The target is DNA polymerase III subunit chi, from Pseudomonadota.

Target sequence: MGDVYFYHLTRSPLEVTLPMLVERSLRAGWHVAIRARDRERLGWLDEKLWLGPDDGFLAHGIAGGPHDALQPVLLTTGQERANDAQCLMAVDGAAVNASECADLARVCILFDGNDAAAVDRARGQWKELTDAGAGAQYWSEEGGGWRKKAEKQPG

Starting binder: SVREQIEDVLAESRIKKRMARDTWYGDNSPGAGAALISLNIEVNELLAKLKVLKQELKELEAAQ

Every structure and binding outcome here is predicted, not measured.

## Variant 1: p.Leu47Asn

Problem: True or false: with p.Leu47Asn, the binder no longer binds as well as its parent, the starting design.

Solution: True, it is predicted to bind less well. Leu47, on the binder's second helix, rests against the target's Asp55, Gly56 and Phe57, while asparagine reaches only Asp55. That loop probably prefers nonpolar cover.

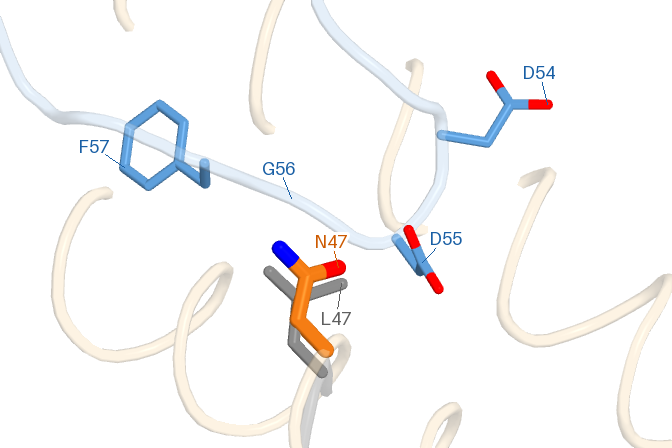
p.Leu47Asn, with the old side chain gray, the new one orange, and target Asp54, Asp55, Gly56 and Phe57 blue. In every panel, a dashed line is a polar contact in that particular model; only those that persist from model to model count as bonds in the text.

## Variant 2: p.Lys54Arg

Problem: Tell me if p.Lys54Arg compromises binding.

Solution: No, predicted binding is intact. Either positive side chain at this second-helix position forms a salt bridge with target Asp55. With nothing gained, the parent stays.

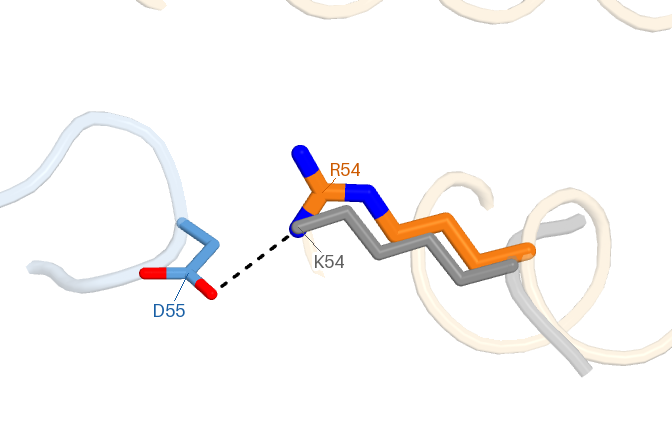
p.Lys54Arg beside target Asp55.

## Variant 3: p.Trp24Tyr and p.Asn40Thr

Problem: If the parent acquires p.Trp24Tyr and p.Asn40Thr, which way would binding move?

Solution: Probably nowhere; the prediction stays flat. On the binder's first helix, Tyr24 keeps tryptophan's hydrogen bond to the target's Ile62 backbone and adds one to Asp68, but loses Leu74. On the second helix, Thr40 touches target Phe57 as asparagine does. Neither mutation is kept.

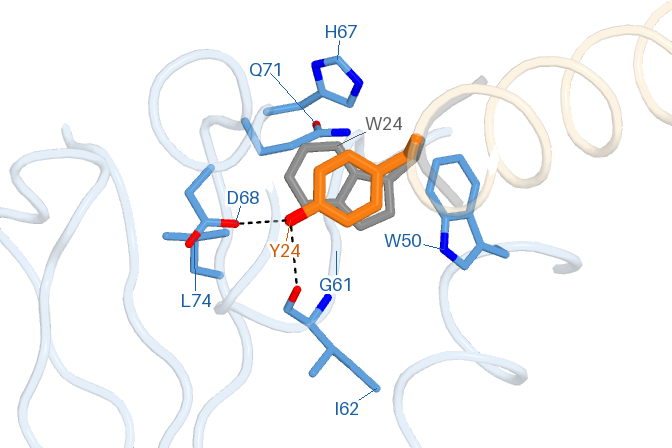
p.Trp24Tyr among target Ile62, His67, Asp68 and Leu74.

## Variant 4: p.Ala20Tyr

Problem: Is p.Ala20Tyr something I'd regret ordering, binding-wise?

Solution: No, it greatly improves predicted binding. Ala20, on the binder's first helix, only grazes target Trp50. Tyrosine lies against the target's Trp50, Phe57 and Ala59 and hydrogen-bonds to Gln71. Its ring likely fills an underused hydrophobic space while its hydroxyl finds a polar partner. This becomes the parent.

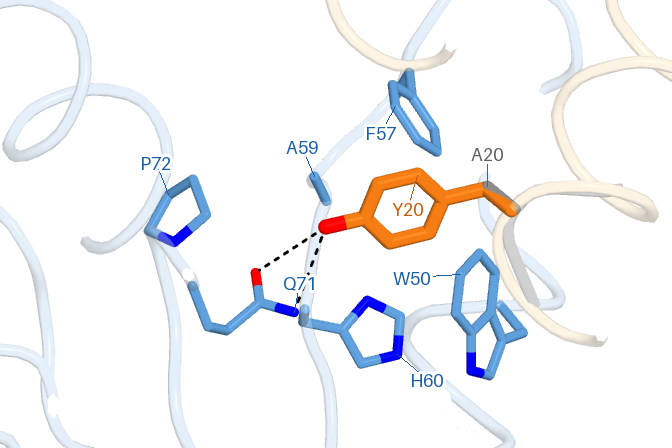
p.Ala20Tyr with target Trp50, Phe57, Ala59 and Gln71.

## Variant 5: p.Trp24His

Problem: Which direction does binding move with p.Trp24His?

Solution: Downward, in the prediction. Binder Trp24 spans the target's Gly61, His67, Gln71 and Leu74 and bonds to the Ile62 backbone. Histidine retains only Gly61, and seems too small and polar for the site.

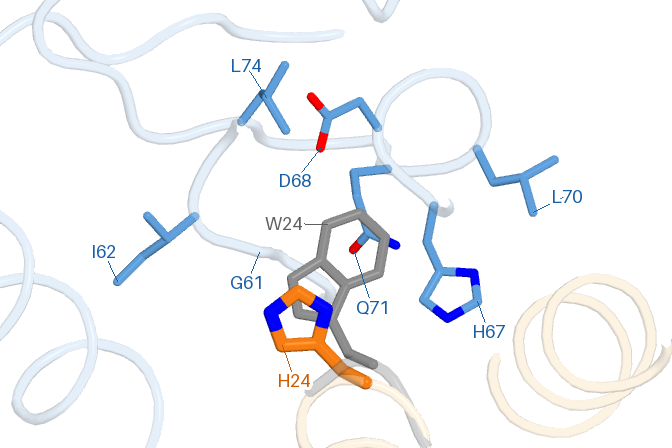
p.Trp24His near target Gly61, His67, Gln71 and Leu74.

## Variant 6: p.Arg21His and p.Gly33Leu

Problem: True or false: with p.Arg21His and p.Gly33Leu, binding falls short of the parent's.

Solution: True, predicted binding is far worse. On the binder's first helix, His21 still meets target Trp50 but lacks arginine's salt bridge to Asp46, and binder Tyr20 loses its own Trp50 contact. On the second helix, Leu33 adds bulk against target Leu70. The lost charge pair is a plausible cause, though either mutation could contribute.

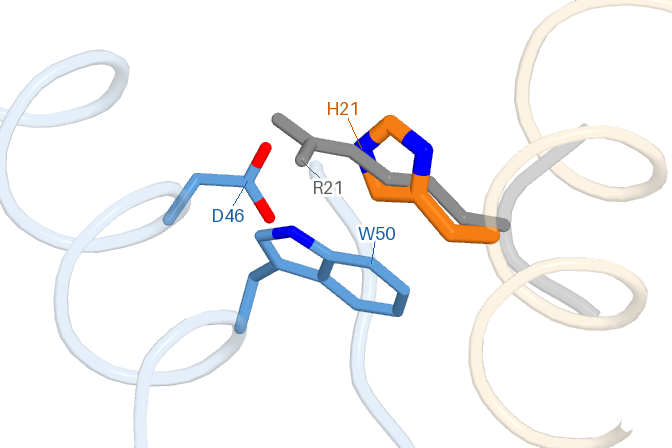
p.Arg21His beside target Asp46 and Trp50.

## Variant 7: p.Trp24Tyr and p.Asn28Ser

Problem: Tell me if p.Trp24Tyr with p.Asn28Ser compromises binding.

Solution: Yes, predicted binding is compromised. Binder Tyr24 again gives up target Leu74 and gains a hydrogen bond to Asp68. In the binder's loop, Asn28 leans on target Pro66, which the shorter serine only brushes. The two effects can't be separated here.

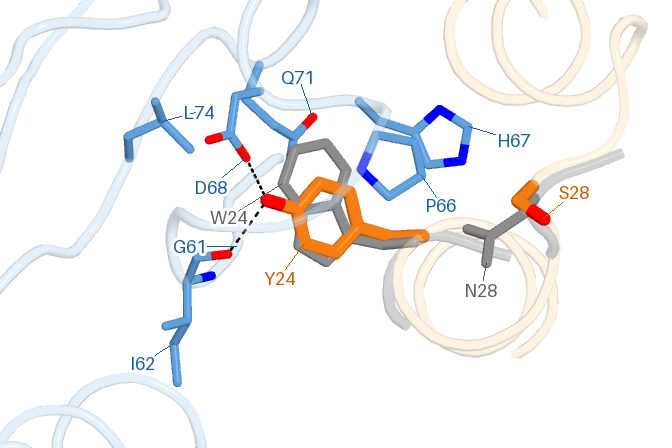
p.Trp24Tyr and p.Asn28Ser with target Pro66, His67, Asp68 and Leu74.

## Variant 8: p.Trp24Phe and p.Asn40Phe

Problem: Suppose the parent acquires p.Trp24Phe and p.Asn40Phe. Where would binding go?

Solution: Upward, the prediction says. Binder Phe24 holds the target's Gly61, His67 and Gln71, though it loses Leu74 and the Ile62 hydrogen bond. Binder Phe40 extends beyond target Phe57 to Ala59 and Pro72, a nonpolar patch that plausibly suits a ring better than an amide. The credit belongs to the pair, and both join Tyr20 in the new parent.

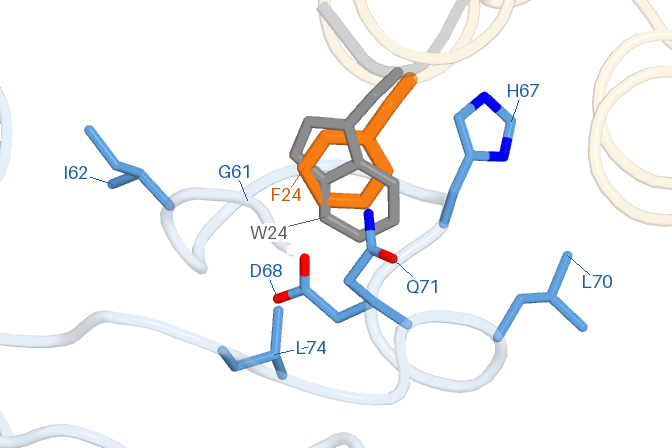
p.Trp24Phe among target Gly61, Ile62, His67 and Gln71.

## Variant 9: p.Lys17Phe and p.Phe24Tyr

Problem: Would I regret ordering p.Lys17Phe with p.Phe24Tyr?

Solution: Probably; predicted binding gets much worse. Lys17, on the binder's first helix, hydrogen-bonds to the target backbone at Asp54 and Gly56. Phenylalanine touches target Trp50 and Phe57 but cannot make those bonds. Binder Tyr24 gains hydrogen bonds to target Ile62 and Asp68, while its neighbour Tyr25 loses packing against target Gly61 and Ile62. Losing the lysine may be the main cost, but it is not tested alone.

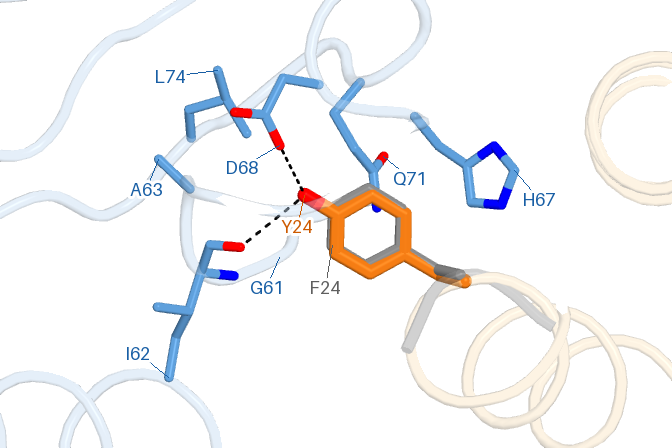
p.Phe24Tyr near target Gly61, Ile62 and Asp68.

## Variant 10: p.Phe24Leu

Problem: Which way does binding move with p.Phe24Leu?

Solution: Downward, as modelled. Leucine keeps the target's His67 and Gln71 but misses Gly61, and binder Tyr25 no longer nestles against target Ile62. Hydrophobicity alone seems insufficient; a broad, flat ring probably fits better.

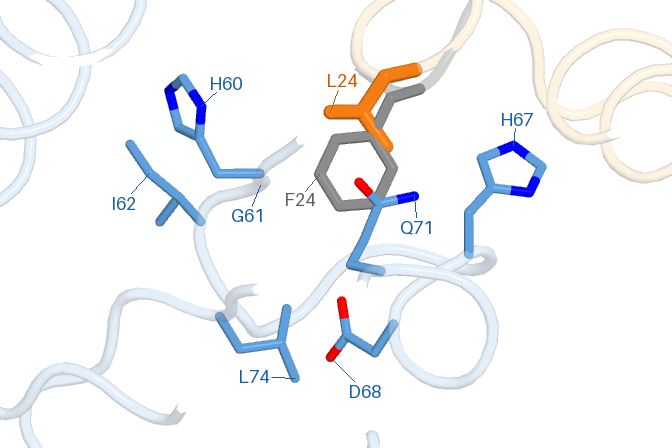
p.Phe24Leu with target Gly61, His67 and Gln71.

## Variant 11: p.Gly33Ala

Problem: True or false: with p.Gly33Ala, the binder no longer binds as well as the parent.

Solution: False; it is predicted to bind just as well. Like glycine, alanine only skims the target's His67 and Leu70. A salt bridge from binder Arg21 to target Glu47 disappears at no evident cost. The parent keeps glycine.

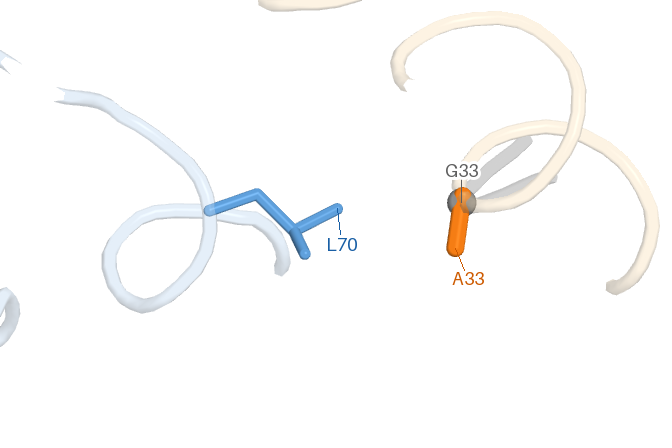
p.Gly33Ala beside target Leu70.

## Variant 12: p.Gly33Ala and p.Ala35Arg

Problem: Tell me if p.Gly33Ala plus p.Ala35Arg compromises binding.

Solution: No, computed binding holds level. Binder Ala33 stays at the fringe of the interface, and position 35, also on the second helix, has no lasting target contact with either side chain. Neither mutation carries forward.

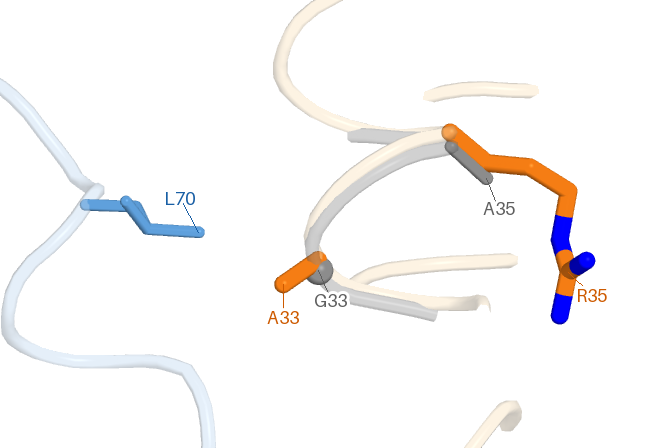
p.Gly33Ala and p.Ala35Arg with target Leu70.

## Variant 13: p.Ala48Lys

Problem: If the parent picks up p.Ala48Lys, which direction would binding move?

Solution: Probably nowhere; the prediction is flat. Neither alanine nor lysine engages the target consistently from this second-helix position, so the added charge seems to have no partner. The parent stands.

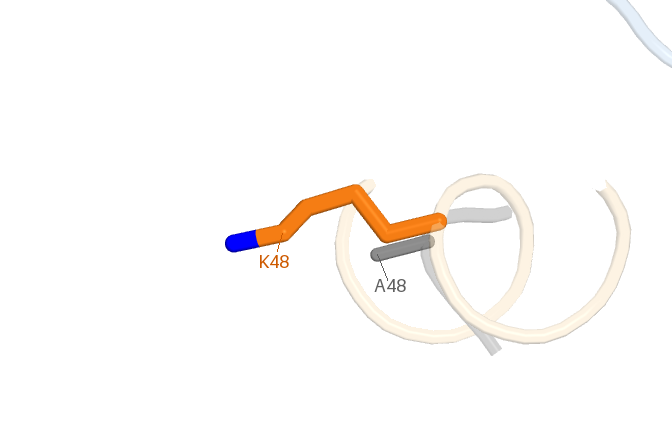
p.Ala48Lys, with no target residue near enough to draw.

## Variant 14: p.Gly33Ala and p.Ala48Lys

Problem: Is p.Gly33Ala with p.Ala48Lys an order I'd regret?

Solution: Not really; predicted binding is essentially unchanged. Binder Ala33 hardly reaches target His67 and Leu70, and binder Lys48 stays out of the interface. Two individually neutral mutations remain neutral together, and neither is adopted.

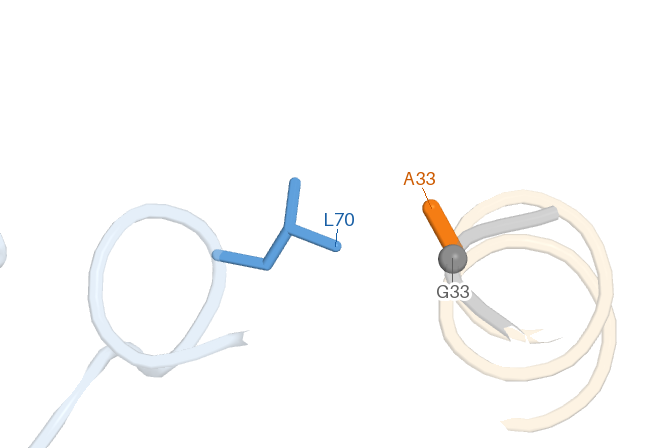
p.Gly33Ala near target Leu70.

## Variant 15: p.Tyr20Ala

Problem: Which direction does binding move with p.Tyr20Ala?

Solution: Downward, by prediction. Alanine surrenders tyrosine's contacts with target Phe57, Ala59 and Gln71, hydrogen bond included. Binder Phe40 also loses target Pro72, suggesting that the tyrosine helps seat nearby side chains.

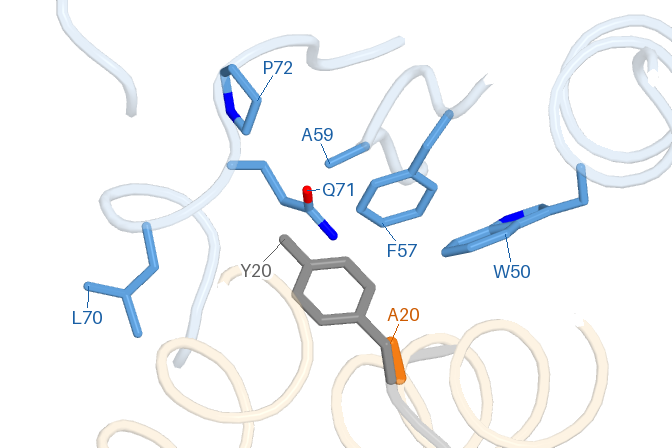
p.Tyr20Ala among target Phe57, Ala59, Gln71 and Pro72.

## Variant 16: p.Arg21Glu

Problem: True or false: p.Arg21Glu leaves binding weaker than the parent's.

Solution: True, it is expected to bind less well. Binder Arg21 pairs with the target's Asp46 and Glu47. Glutamate breaks both salt bridges and puts a negative charge near Asp46. A new hydrogen bond to target Trp50 apparently cannot compensate.

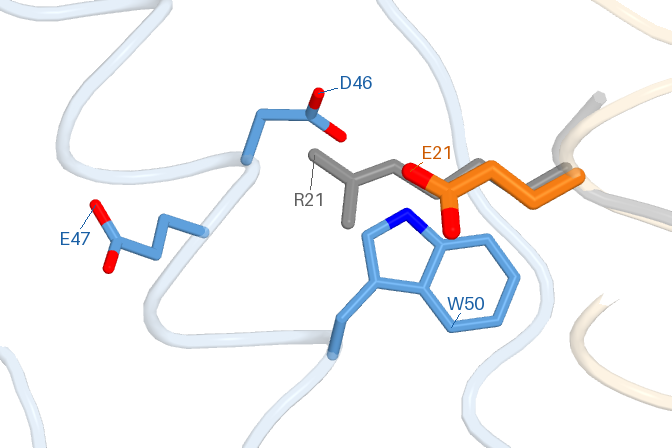
p.Arg21Glu beside target Asp46, Glu47 and Trp50.

## Variant 17: p.Tyr20Ala and p.Phe24Trp

Problem: Tell me if p.Tyr20Ala with p.Phe24Trp compromises binding.

Solution: Yes, predicted binding suffers badly. Binder Trp24 recovers target Leu74 and the Ile62 backbone bond, but binder Ala20 meets only target Trp50. The drop exceeds that from p.Tyr20Ala alone, suggesting that phenylalanine suits position 24 better in this background. Tryptophan's richer contacts don't explain why.

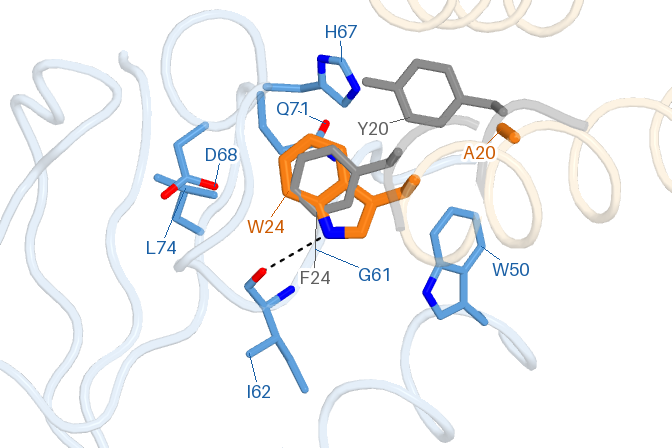
p.Phe24Trp and p.Tyr20Ala with target Trp50, Ile62, Gln71 and Leu74.

## What the target wants

The best design is variant 8, carrying p.Ala20Tyr, p.Trp24Phe and p.Asn40Phe. It is predicted to bind far better than the start, with a confidently modelled interface.

Final binder: SVREQIEDVLAESRIKKRMYRDTFYGDNSPGAGAALISLFIEVNELLAKLKVLKQELKELEAAQ

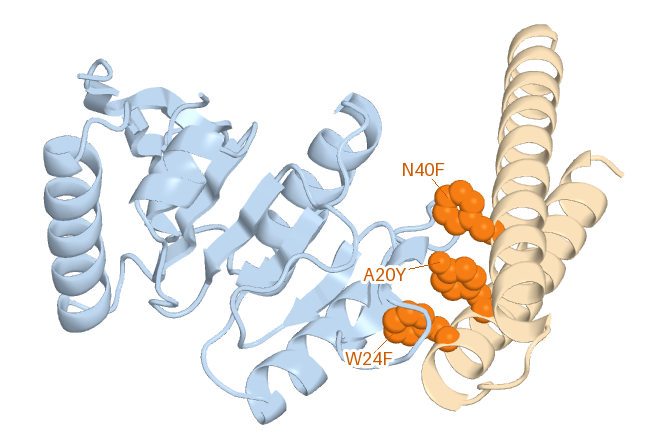
The final complex, with the target pale blue, the binder pale orange and side chains that differ from the start as orange spheres.

The predictions favor an aromatic centre on the binder. Tyr20, the clearest single gain, covers target Phe57 and Ala59 and bonds to Gln71. Binder Phe24 and Phe40, introduced together, lie against the target's Gly61, His67 and Gln71, and its Phe57, Ala59 and Pro72, respectively. Nonpolar Leu47 on the binder also covers target Phe57.

Around that centre, the predictions favor positive side chains facing an acidic rim: binder Arg21 for target Asp46, and lysine or arginine at binder position 54 for target Asp55. Binder Lys17 probably matters for its bonds to the target backbone. The binder's Arg14 and Tyr25 also make polar contacts, though neither is varied.

For predicted binding, avoid shrinking binder position 20 to alanine, putting histidine or leucine at 24, reversing the charge at 21, or placing asparagine at 47. Expect little from alanine at 33 or from positive charges at 35 and 48, which lie outside the interface.